The target was the DNA polymerase/3'-5' exonuclease PolX from Verrucomicrobiota, possibly a single domain of it.

Target sequence: MMEKNDIASVLDEIATFMELTGENPFKIRAYSAGARILENMTEDLGEVIASGKLADIPGLGEALVDKITTLRRDGVLPFHQKLKASIPAGLLEVMQIPGSARRRSARSGRSSPSRISRN

Starting antibody Fv, numbered sequentially along each chain: VH: DVQLQESGPSLVKPSQTLSLTCSVTGDPFGFVFWSWIRKFPGNRLEYMGYVSILGVTYYNPSLKSRISITRDTSKNQYYLDLNSVTTEDTATYYCANDELDYWGQGTLVTVSA VL: DIVLTQSPATLSVTPGNSVSLSCRASQSVGTNLHWYQQKSHESPRLLIKYASTRHSGIPSRFRGRGRGTRFRLSINSVETEDFGMYFCQQDYSLTDTFGGGTKLEIK

Co-folded model of the target and the binder:
């Protein structure tokens, strides 16, 4: 069961991967906007999904509602995994800024971060 | 209005390399990788692997030492090479898109001496 | 690999009657289970995606259901054009796998 802010991060990743593969800009913006909606939500996501009210939130279309629900329930989204599998590993490293891989060493003494693509 | 079509030899000798081409026409906007699948006599389907639009490949572990999937984006063509074939590689070979909702018509390849 | 087991292997039906086909996965695939039809000398045709969503252009007599490890495809009032092979396919894992198929034939 995935927490709300982790789900938002996955939606942002999907938007980034869609940008790299040349997807429709309206779709890309929908995923980014969905991430912001989840981050700013004050209600408990589990309760919102259980009551069926996730679909009532402006900016969350049927496809996003299904994907958010899947991520909450399963902690993984096969759509996301397949899209990620299309991206070269070196590019994934740069975009994720995995301070987690390189920056943990540097973070303990030095520098931080981010080479995330602009958009 | 995307169409896929496989081409290549229909007969290959054992120990040789099976080489097939998938030609794509129409506008494949939104597709992120291209797959190869084969169907053996007896109706068993096997996913072979893919190449992504950014050049990443994935191969079924059962084929990993023998398979290569490549592309020429200027021609909208995607290629399958399967090395060291045996009669057990006799199958109908299909190319398909990422979600497997667009398929070529398939090409039968027989491996025989 | 995730093994998909389809049953029955062959299903004989008189046109106009309804049938149900089964697909069982060796481990959970969530709703990442899809159904295909393949007629003689044709390529596979996607019928149902994500367990229950009909693909564009698929008649409403085809319905899918299930989640996890057990899935069914129902065909209400089978038509003569429906005879052929039916396959389930999962894409939950990186290596897609297919069921062994169910042959739908005229009784």
């Amino acid at each position: 069961m995935m927490e709300k802010n982790d789900i938002a991060s996955v939606l942002d990743e999907i938007a980034t991967f869609m940008e790299l593969t040349g997807e429709n800009p309206f779709k890309i913006r929908a995923y980014s906007a969905g991430a912001r909606i989840l981050e700013n939500m004050t209600e408990d996501l589990g309760e919102v999904i259980a009551s069926g009210k996730l679909a009532d939130i402006p900016g969350l279309g049927e496809a996003l509602v299904d994907k958010i629900t899947t991520l909450r329930r399963d902690g993984v989204l096969p759509f996301h995994q397949k899209l990620k599998a299309s991206i070269p590993a070196g590019l994934l490293e740069v975009m994720q800024i995995p301070g987690s891989a390189r920056r943990r060493s540097a973070r303990s003494g030095r520098s931080s971060p981010s080479r995330i693509s602009r958009n | 209005d995307v169409q896929l079509q496989e081409s290549g030899p229909s007969l290959v000798k054992p120990s040789q390399t099976l080489s097939l081409t998938c030609s794509v026409t129409g506008d494949p906007f939104g597709f992120v990788f291209w797959s190869w699948i084969r169907k053996f006599p007896g109706n068993r389907l096997e996913y072979m692997g893919y190449v992504s639009i950014l050049g990443v490949t994935y191969y079924n572990p059962s084929l990993k030492s023998r398979i290569s999937i490549t592309r020429d984006t200027s021609k909208n063509q995607y290629y399958l090479d399967l090395n060291s074939v045996t009669t057990e590689d006799t199958a109908t070979y299909y190319c398909a898109n990422d979600e497997l909702d667009y398929w070529g018509q398939g090409t039968l390849v027989t491996v025989s001496a | 690999d995730i093994v998909l087991t389809q049953s029955p292997a062959t299903l004989s039906v008189t046109p106009g009657n309804s049938v149900s086909l089964s697909c069982r996965a060796s481990q959970s695939v969530g709703t990442n289970l899809h159904w295909y039809q393949q007629k003689s000398h044709e390529s596979p045709r996607l019928l149902i995606k994500y367990a229950s969503t009909r693909h564009s252009g698929i008649p409403s007599r085809f319905r899918g259901r299930g989640r996890g490890t057990r899935f069914r495809l129902s065909i209400n009032s089978v038509e003569t054009e429906d005879f052929g092979m039916y396959f389930c396919q999962q894409d939950y894992s990186l290596t897609d796998t297919f069921g062994g198929g169910t042959k739908l034939e005229i009784k």

All structures here were computed rather than measured, and every verdict on binding is a prediction drawn from a modeled interface.

## Step 1: Heavy I53V, light N32S

Heavy I53V in CDR-H2 and light N32S in CDR-L1 together scored above the starting design and became the template. The starting antibody could not be placed reliably on the target, but now heavy V53 rested against target T21 and light S32 against target P78. Both side chains were smaller and may have eased the fit, though neither was tested alone.

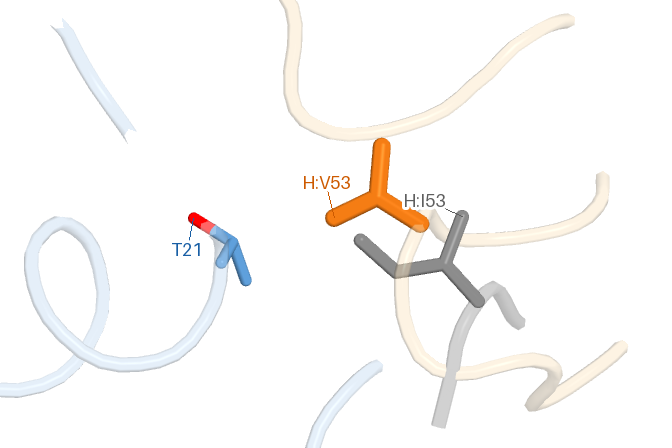
Heavy I53V beside target T21, with the old side chain gray, the new one orange and the target blue. Only one of the repeated predictions is pictured each time, with dashes for its possible hydrogen bonds; the text follows the consensus of the predictions, so the two can differ.

## Step 2: Heavy L54R, light K49R

Combining heavy L54R in CDR-H2 with the framework mutation light K49R was predicted to weaken binding greatly. Heavy L54 had lain against target T21 and P88, and light K49 had formed a salt bridge with target D66. No reliable pose remained. Since light R49 kept its charge, placing arginine on a largely nonpolar patch seemed the likelier problem.

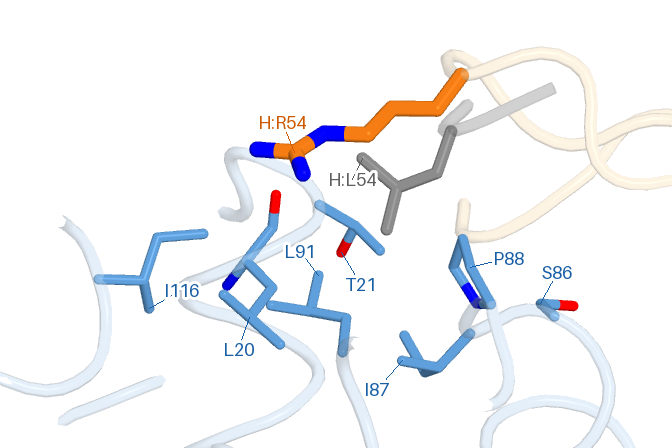
Heavy L54R laid onto the earlier pose, near target T21, I87 and P88.

## Step 3: Heavy F29G and E99D

With heavy F29G in CDR-H1 and E99D in CDR-H3, the design scored far below the template. Heavy F29 had covered the target loop from G22 to P25, while heavy E99 had paired with target K67 and touched F79. Glycine removed the ring and aspartate shortened the acid's reach; either could explain why the model found no convincing placement.

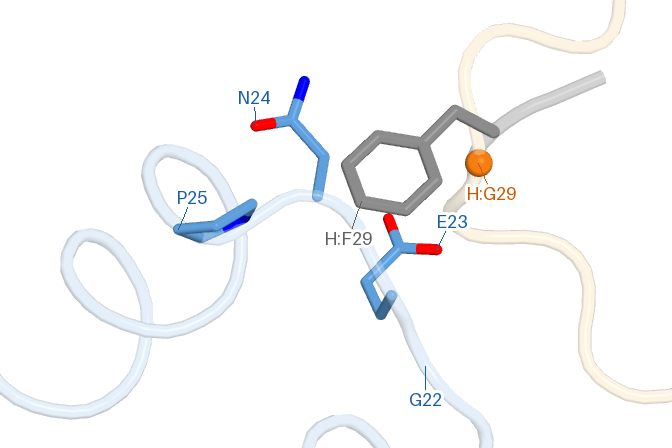
Heavy F29G laid onto the earlier pose, beside target G22 to P25.

## Step 4: Heavy F29Y and E99D

Heavy F29Y with E99D also scored far below the template. The pose again became uncertain, although tyrosine preserved an aromatic ring. That cast suspicion on the shared E99D, without ruling out trouble from the added hydroxyl.

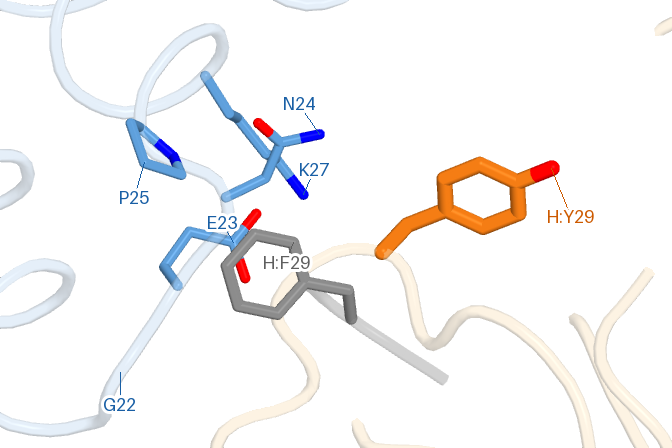
Heavy F29Y laid onto the earlier pose, near target G22 to P25 and K27.

## Step 5: Light G30L and Y50S

Light G30L in CDR-L1 and Y50S in CDR-L2 were predicted to strengthen binding, and both entered the template. Leucine pressed against target D74, which glycine had only grazed, while serine gave up tyrosine's contact with target T70.

The antibody shifted. Heavy V32 and V56 reached target S86 and I87, and heavy Y50 hydrogen-bonded to the backbone of target A85, while contacts with target G22, T21 and F79 were lost. The benefit may have come from this repositioning as much as from either side chain.

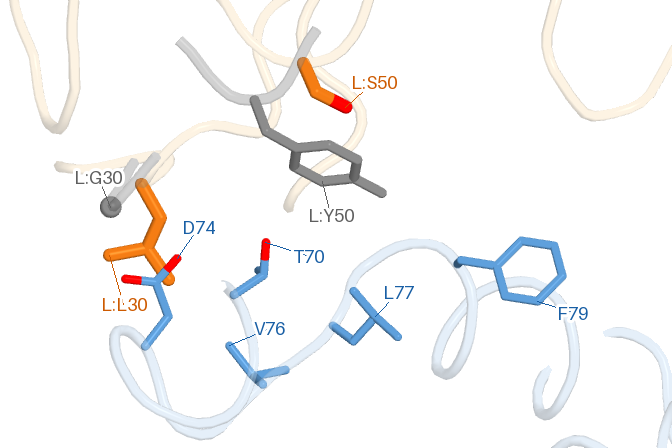
Light G30L and Y50S, with target T70, D74, V76 and F79.

## Step 6: Light S32N

Restoring asparagine through light S32N scored far below the template. It touched target P78 more fully than serine had, and light T31 gained a hydrogen bond to target D74. However, heavy V32 and V56 left target S86 and I87, and heavy E99 lost the salt bridge it had by then formed with target K82. The local gain apparently cost more elsewhere.

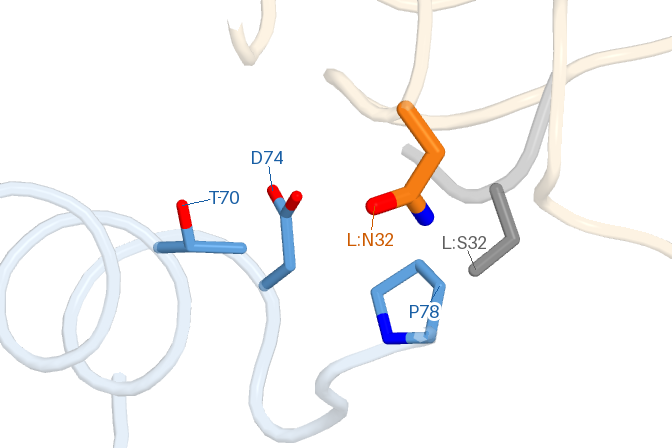
Light S32N near target T70, D74 and P78.

## Step 7: Heavy S52Q, light T31Y

Predicted binding weakened with heavy S52Q in CDR-H2 and light T31Y in CDR-L1. Serine had hydrogen-bonded to the backbone of target S86; glutamine bonded to both target T21 and S86. Tyrosine lay against target R73 and D74, which threonine had only brushed. These richer contacts came in a different pose, suggesting that the larger residues did not fit the previous arrangement.

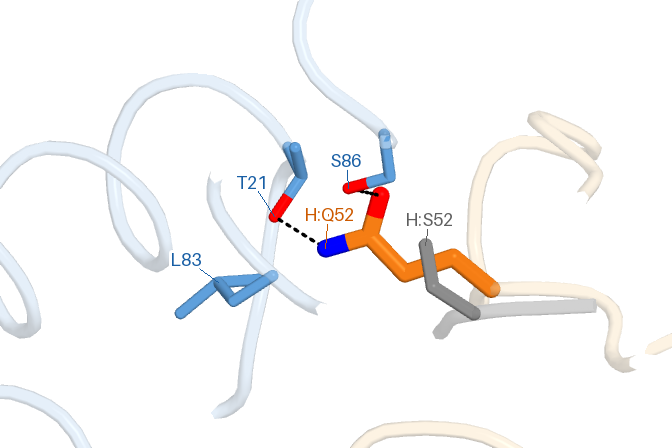
Heavy S52Q near target T21, L83 and S86, with the old binder laid onto the new pose.

## Step 8: Heavy F33L, light S32N

Pairing heavy F33L in CDR-H1 with light S32N scored about level with the template, which was kept. Heavy L33 met target S86 where phenylalanine had met K82, light N32 leaned on target P78, and heavy Y50 lost its bond to target A85. Because light S32N alone had been so costly, heavy F33L appeared to compensate, though the contacts did not show how.

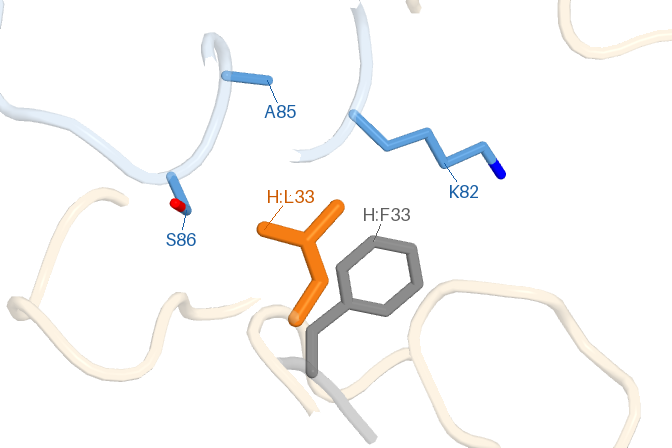
Heavy F33L beside target K82, A85 and S86.

## Step 9: Heavy Y50L and L54D

The CDR-H2 pair heavy Y50L and L54D scored below the template. Leucine could not replace tyrosine's hydrogen bond to target A85 and only skimmed K82. Aspartate gave up the packing against target I87 and P88, lying loosely by L20 and T21 in a different pose. Losing the hydroxyl and adding charge near nonpolar residues were both plausible costs.

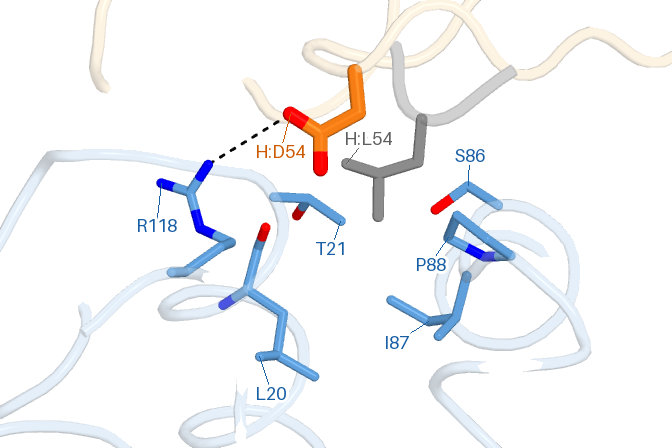
Heavy L54D near target L20, T21, I87 and P88.

## Step 10: Heavy S52H

Heavy S52H left predicted binding essentially unchanged and was not retained. Histidine traded serine's hydrogen bond for packing against target T21 and S86. As the antibody shifted, CDR-H1 gained contacts with target K27, F79 and L83 but lost others with E23, T21 and S86, in what looked like an even exchange.

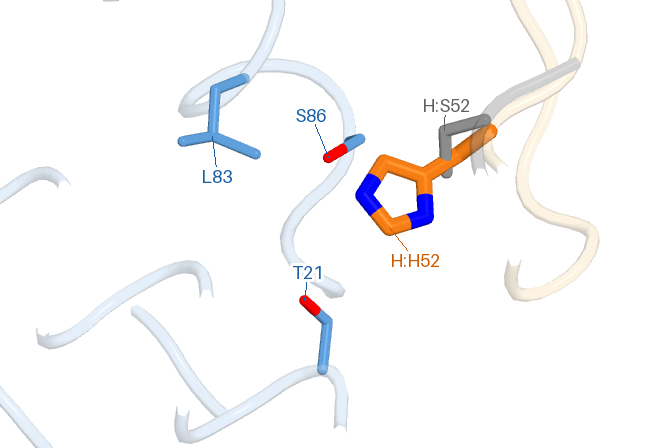
Heavy S52H near target T21, L83 and S86, with the old binder laid onto the new pose.

## Step 11: Light L30H and S32P

Light L30H with S32P scored far below the template. Leucine had rested on target D74 and serine had lightly touched P78, but the variant had no dependable pose. Proline may have distorted CDR-L1, or the more polar histidine may have been a poor substitute for leucine.

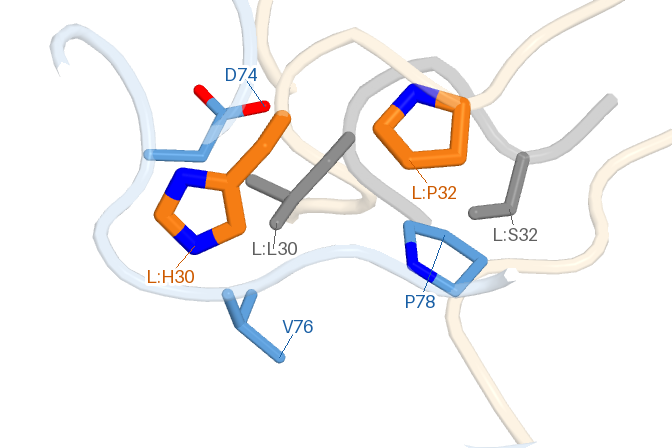
Light L30H and S32P, with target D74, V76 and P78.

## Step 12: Heavy E99D, light L30G

Together, heavy E99D and light L30G were predicted to weaken binding. In a different pose, the acid paired with target K67 instead of K82, and glycine kept little of leucine's contact with target D74. Aspartate could therefore still form a salt bridge, although every variant carrying it had scored below its template.

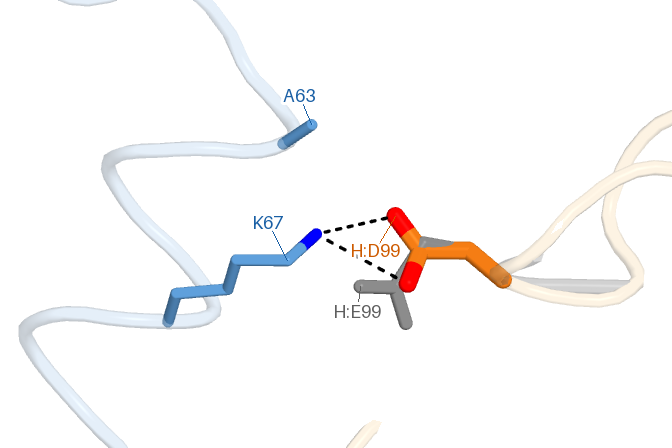
Heavy E99D near target A63 and K67, with the old binder laid onto the new pose.

## Step 13: Heavy F33E

On its own, heavy F33E scored far below the template. Phenylalanine had packed against target K82. An acid might seem a natural partner for lysine, yet the model could no longer place the antibody reliably. Together with step 8, this suggested that the position needed nonpolar bulk.

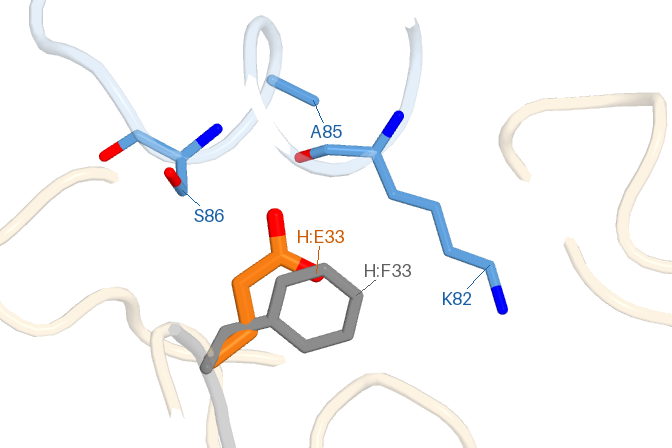
Heavy F33E laid onto the earlier pose, near target K82, A85 and S86.

## Step 14: Light L30I

The conservative mutation light L30I was predicted to weaken binding. Isoleucine still touched target D74, and the shifted pose added contacts from light T31 to target D74 and heavy L54 to target T21. Meanwhile, heavy F29, V32 and Y50 lost contacts with target E23, S86 and A85, respectively. Branching nearer the backbone may have nudged the whole interface.

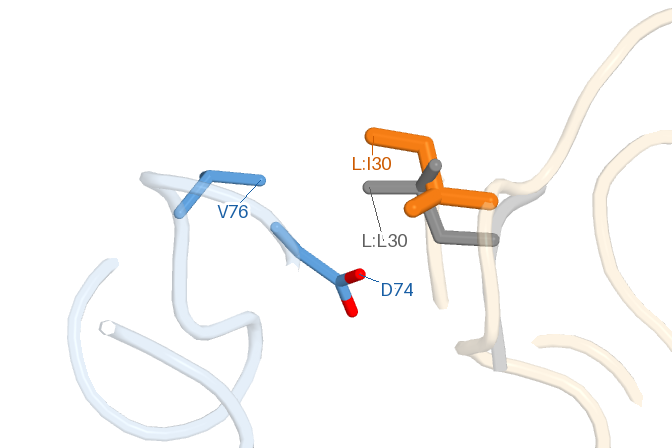
Light L30I beside target D74 and V76.

## Step 15: Heavy F29S, light D91W

Heavy F29S plus light D91W in CDR-L3 scored below the template. Serine lost phenylalanine's hold on target E23 and N24. Tryptophan covered target P78 and K82 but could not replace aspartate's salt bridge to K82, and heavy E99 lost its bridge to that lysine too. The added packing apparently did not repay these losses.

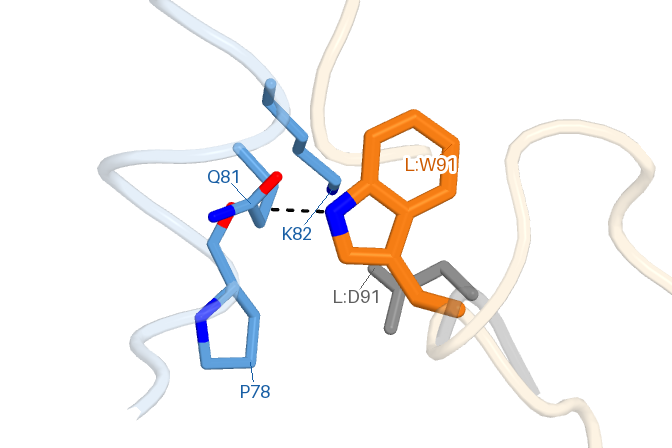
Light D91W near target P78, Q81 and K82, with the old binder laid onto the new pose.

## Step 16: Heavy Y58V

Heavy Y58V in CDR-H2 scored far above the template and replaced it. Tyrosine had made no consistent target contact, and valine only grazed target A85, so direct packing explained little. Removing the ring may instead have let the antibody settle differently. Heavy G30 gained a backbone hydrogen bond to target K27, heavy V32 moved from target T21 and S86 to M18 and E23, and heavy F29 released target E23.

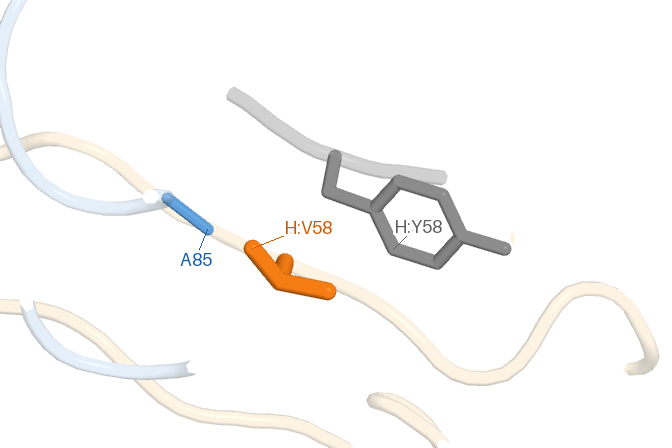
Heavy Y58V beside target A85.

## Step 17: Heavy V53L, light L94W

Enlarging two residues through heavy V53L and light L94W in CDR-L3 was predicted to weaken binding. Heavy L53 kept valine's contact with target T21, but tryptophan lost the packing that light L94 had made against target Q81, K82 and A85. The ring was probably too large for that helical surface, and new hydrogen bonds from light S50 and T53 to target D66, and light S50 to target T70, did not compensate.

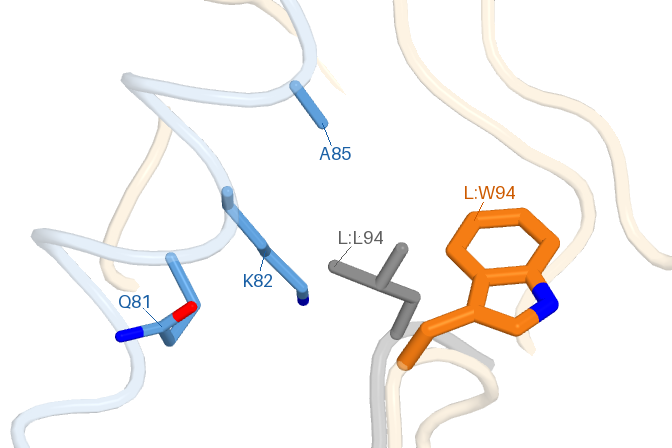
Light L94W near target Q81, K82 and A85.

## Step 18: Heavy L54I, light S50R

Heavy L54I with light S50R scored below the template. Isoleucine touched target T21 and P88, whereas leucine had touched L20 and T21. Arginine formed a salt bridge with target D66 and packed against T70, where serine had made only light contact. These contacts looked favorable and did not explain the decline.

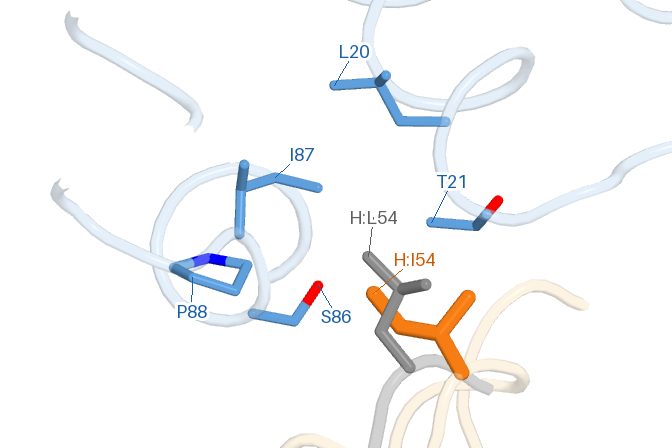
Heavy L54I near target L20, T21, I87 and P88.

## What the predictions favor

The best design was the step 16 template, which scored far above the start and had a confidently modeled interface. It carried heavy I53V and Y58V and light G30L, N32S and Y50S.

Final sequence: VH: DVQLQESGPSLVKPSQTLSLTCSVTGDPFGFVFWSWIRKFPGNRLEYMGYVSVLGVTVYNPSLKSRISITRDTSKNQYYLDLNSVTTEDTATYYCANDELDYWGQGTLVTVSA VL: DIVLTQSPATLSVTPGNSVSLSCRASQSVLTSLHWYQQKSHESPRLLIKSASTRHSGIPSRFRGRGRGTRFRLSINSVETEDFGMYFCQQDYSLTDTFGGGTKLEIK

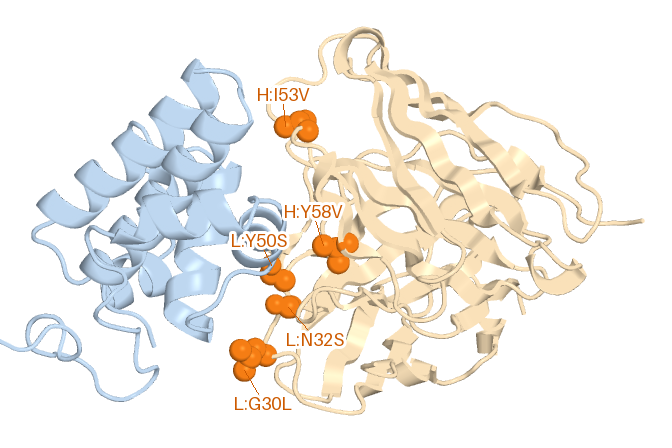
The final complex, with the target pale blue, the binder pale orange and side chains that differ from the start as orange spheres.

The predictions favored nonpolar side chains across the heavy-chain contact surface: F29 on target N24, V32 among target M18, E23, F79 and L83, V53 and L54 by target T21, and V56 on target S86 and P88. Target K82 was a focal point, flanked by heavy F33 and Y50 and light L94, and paired with light D96. Heavy E99 supplied a long acidic side chain for target K67. Around target D74, light L30 provided packing, light T31 hydrogen bonds and the framework residue light R67 a salt bridge.

Small residues were favored at heavy 58 and light 32 and, less certainly, light 50. The clearest things to avoid were glutamate at heavy 33, isoleucine at light 30, and asparagine at light 32 while heavy F33 remained. Charge at heavy 54, aspartate at heavy 99 and tryptophan at light 91 or 94 also looked unfavorable, though they were tested only in pairs. Throughout, an added contact was a poor guide to predicted binding unless the rest of the interface held together.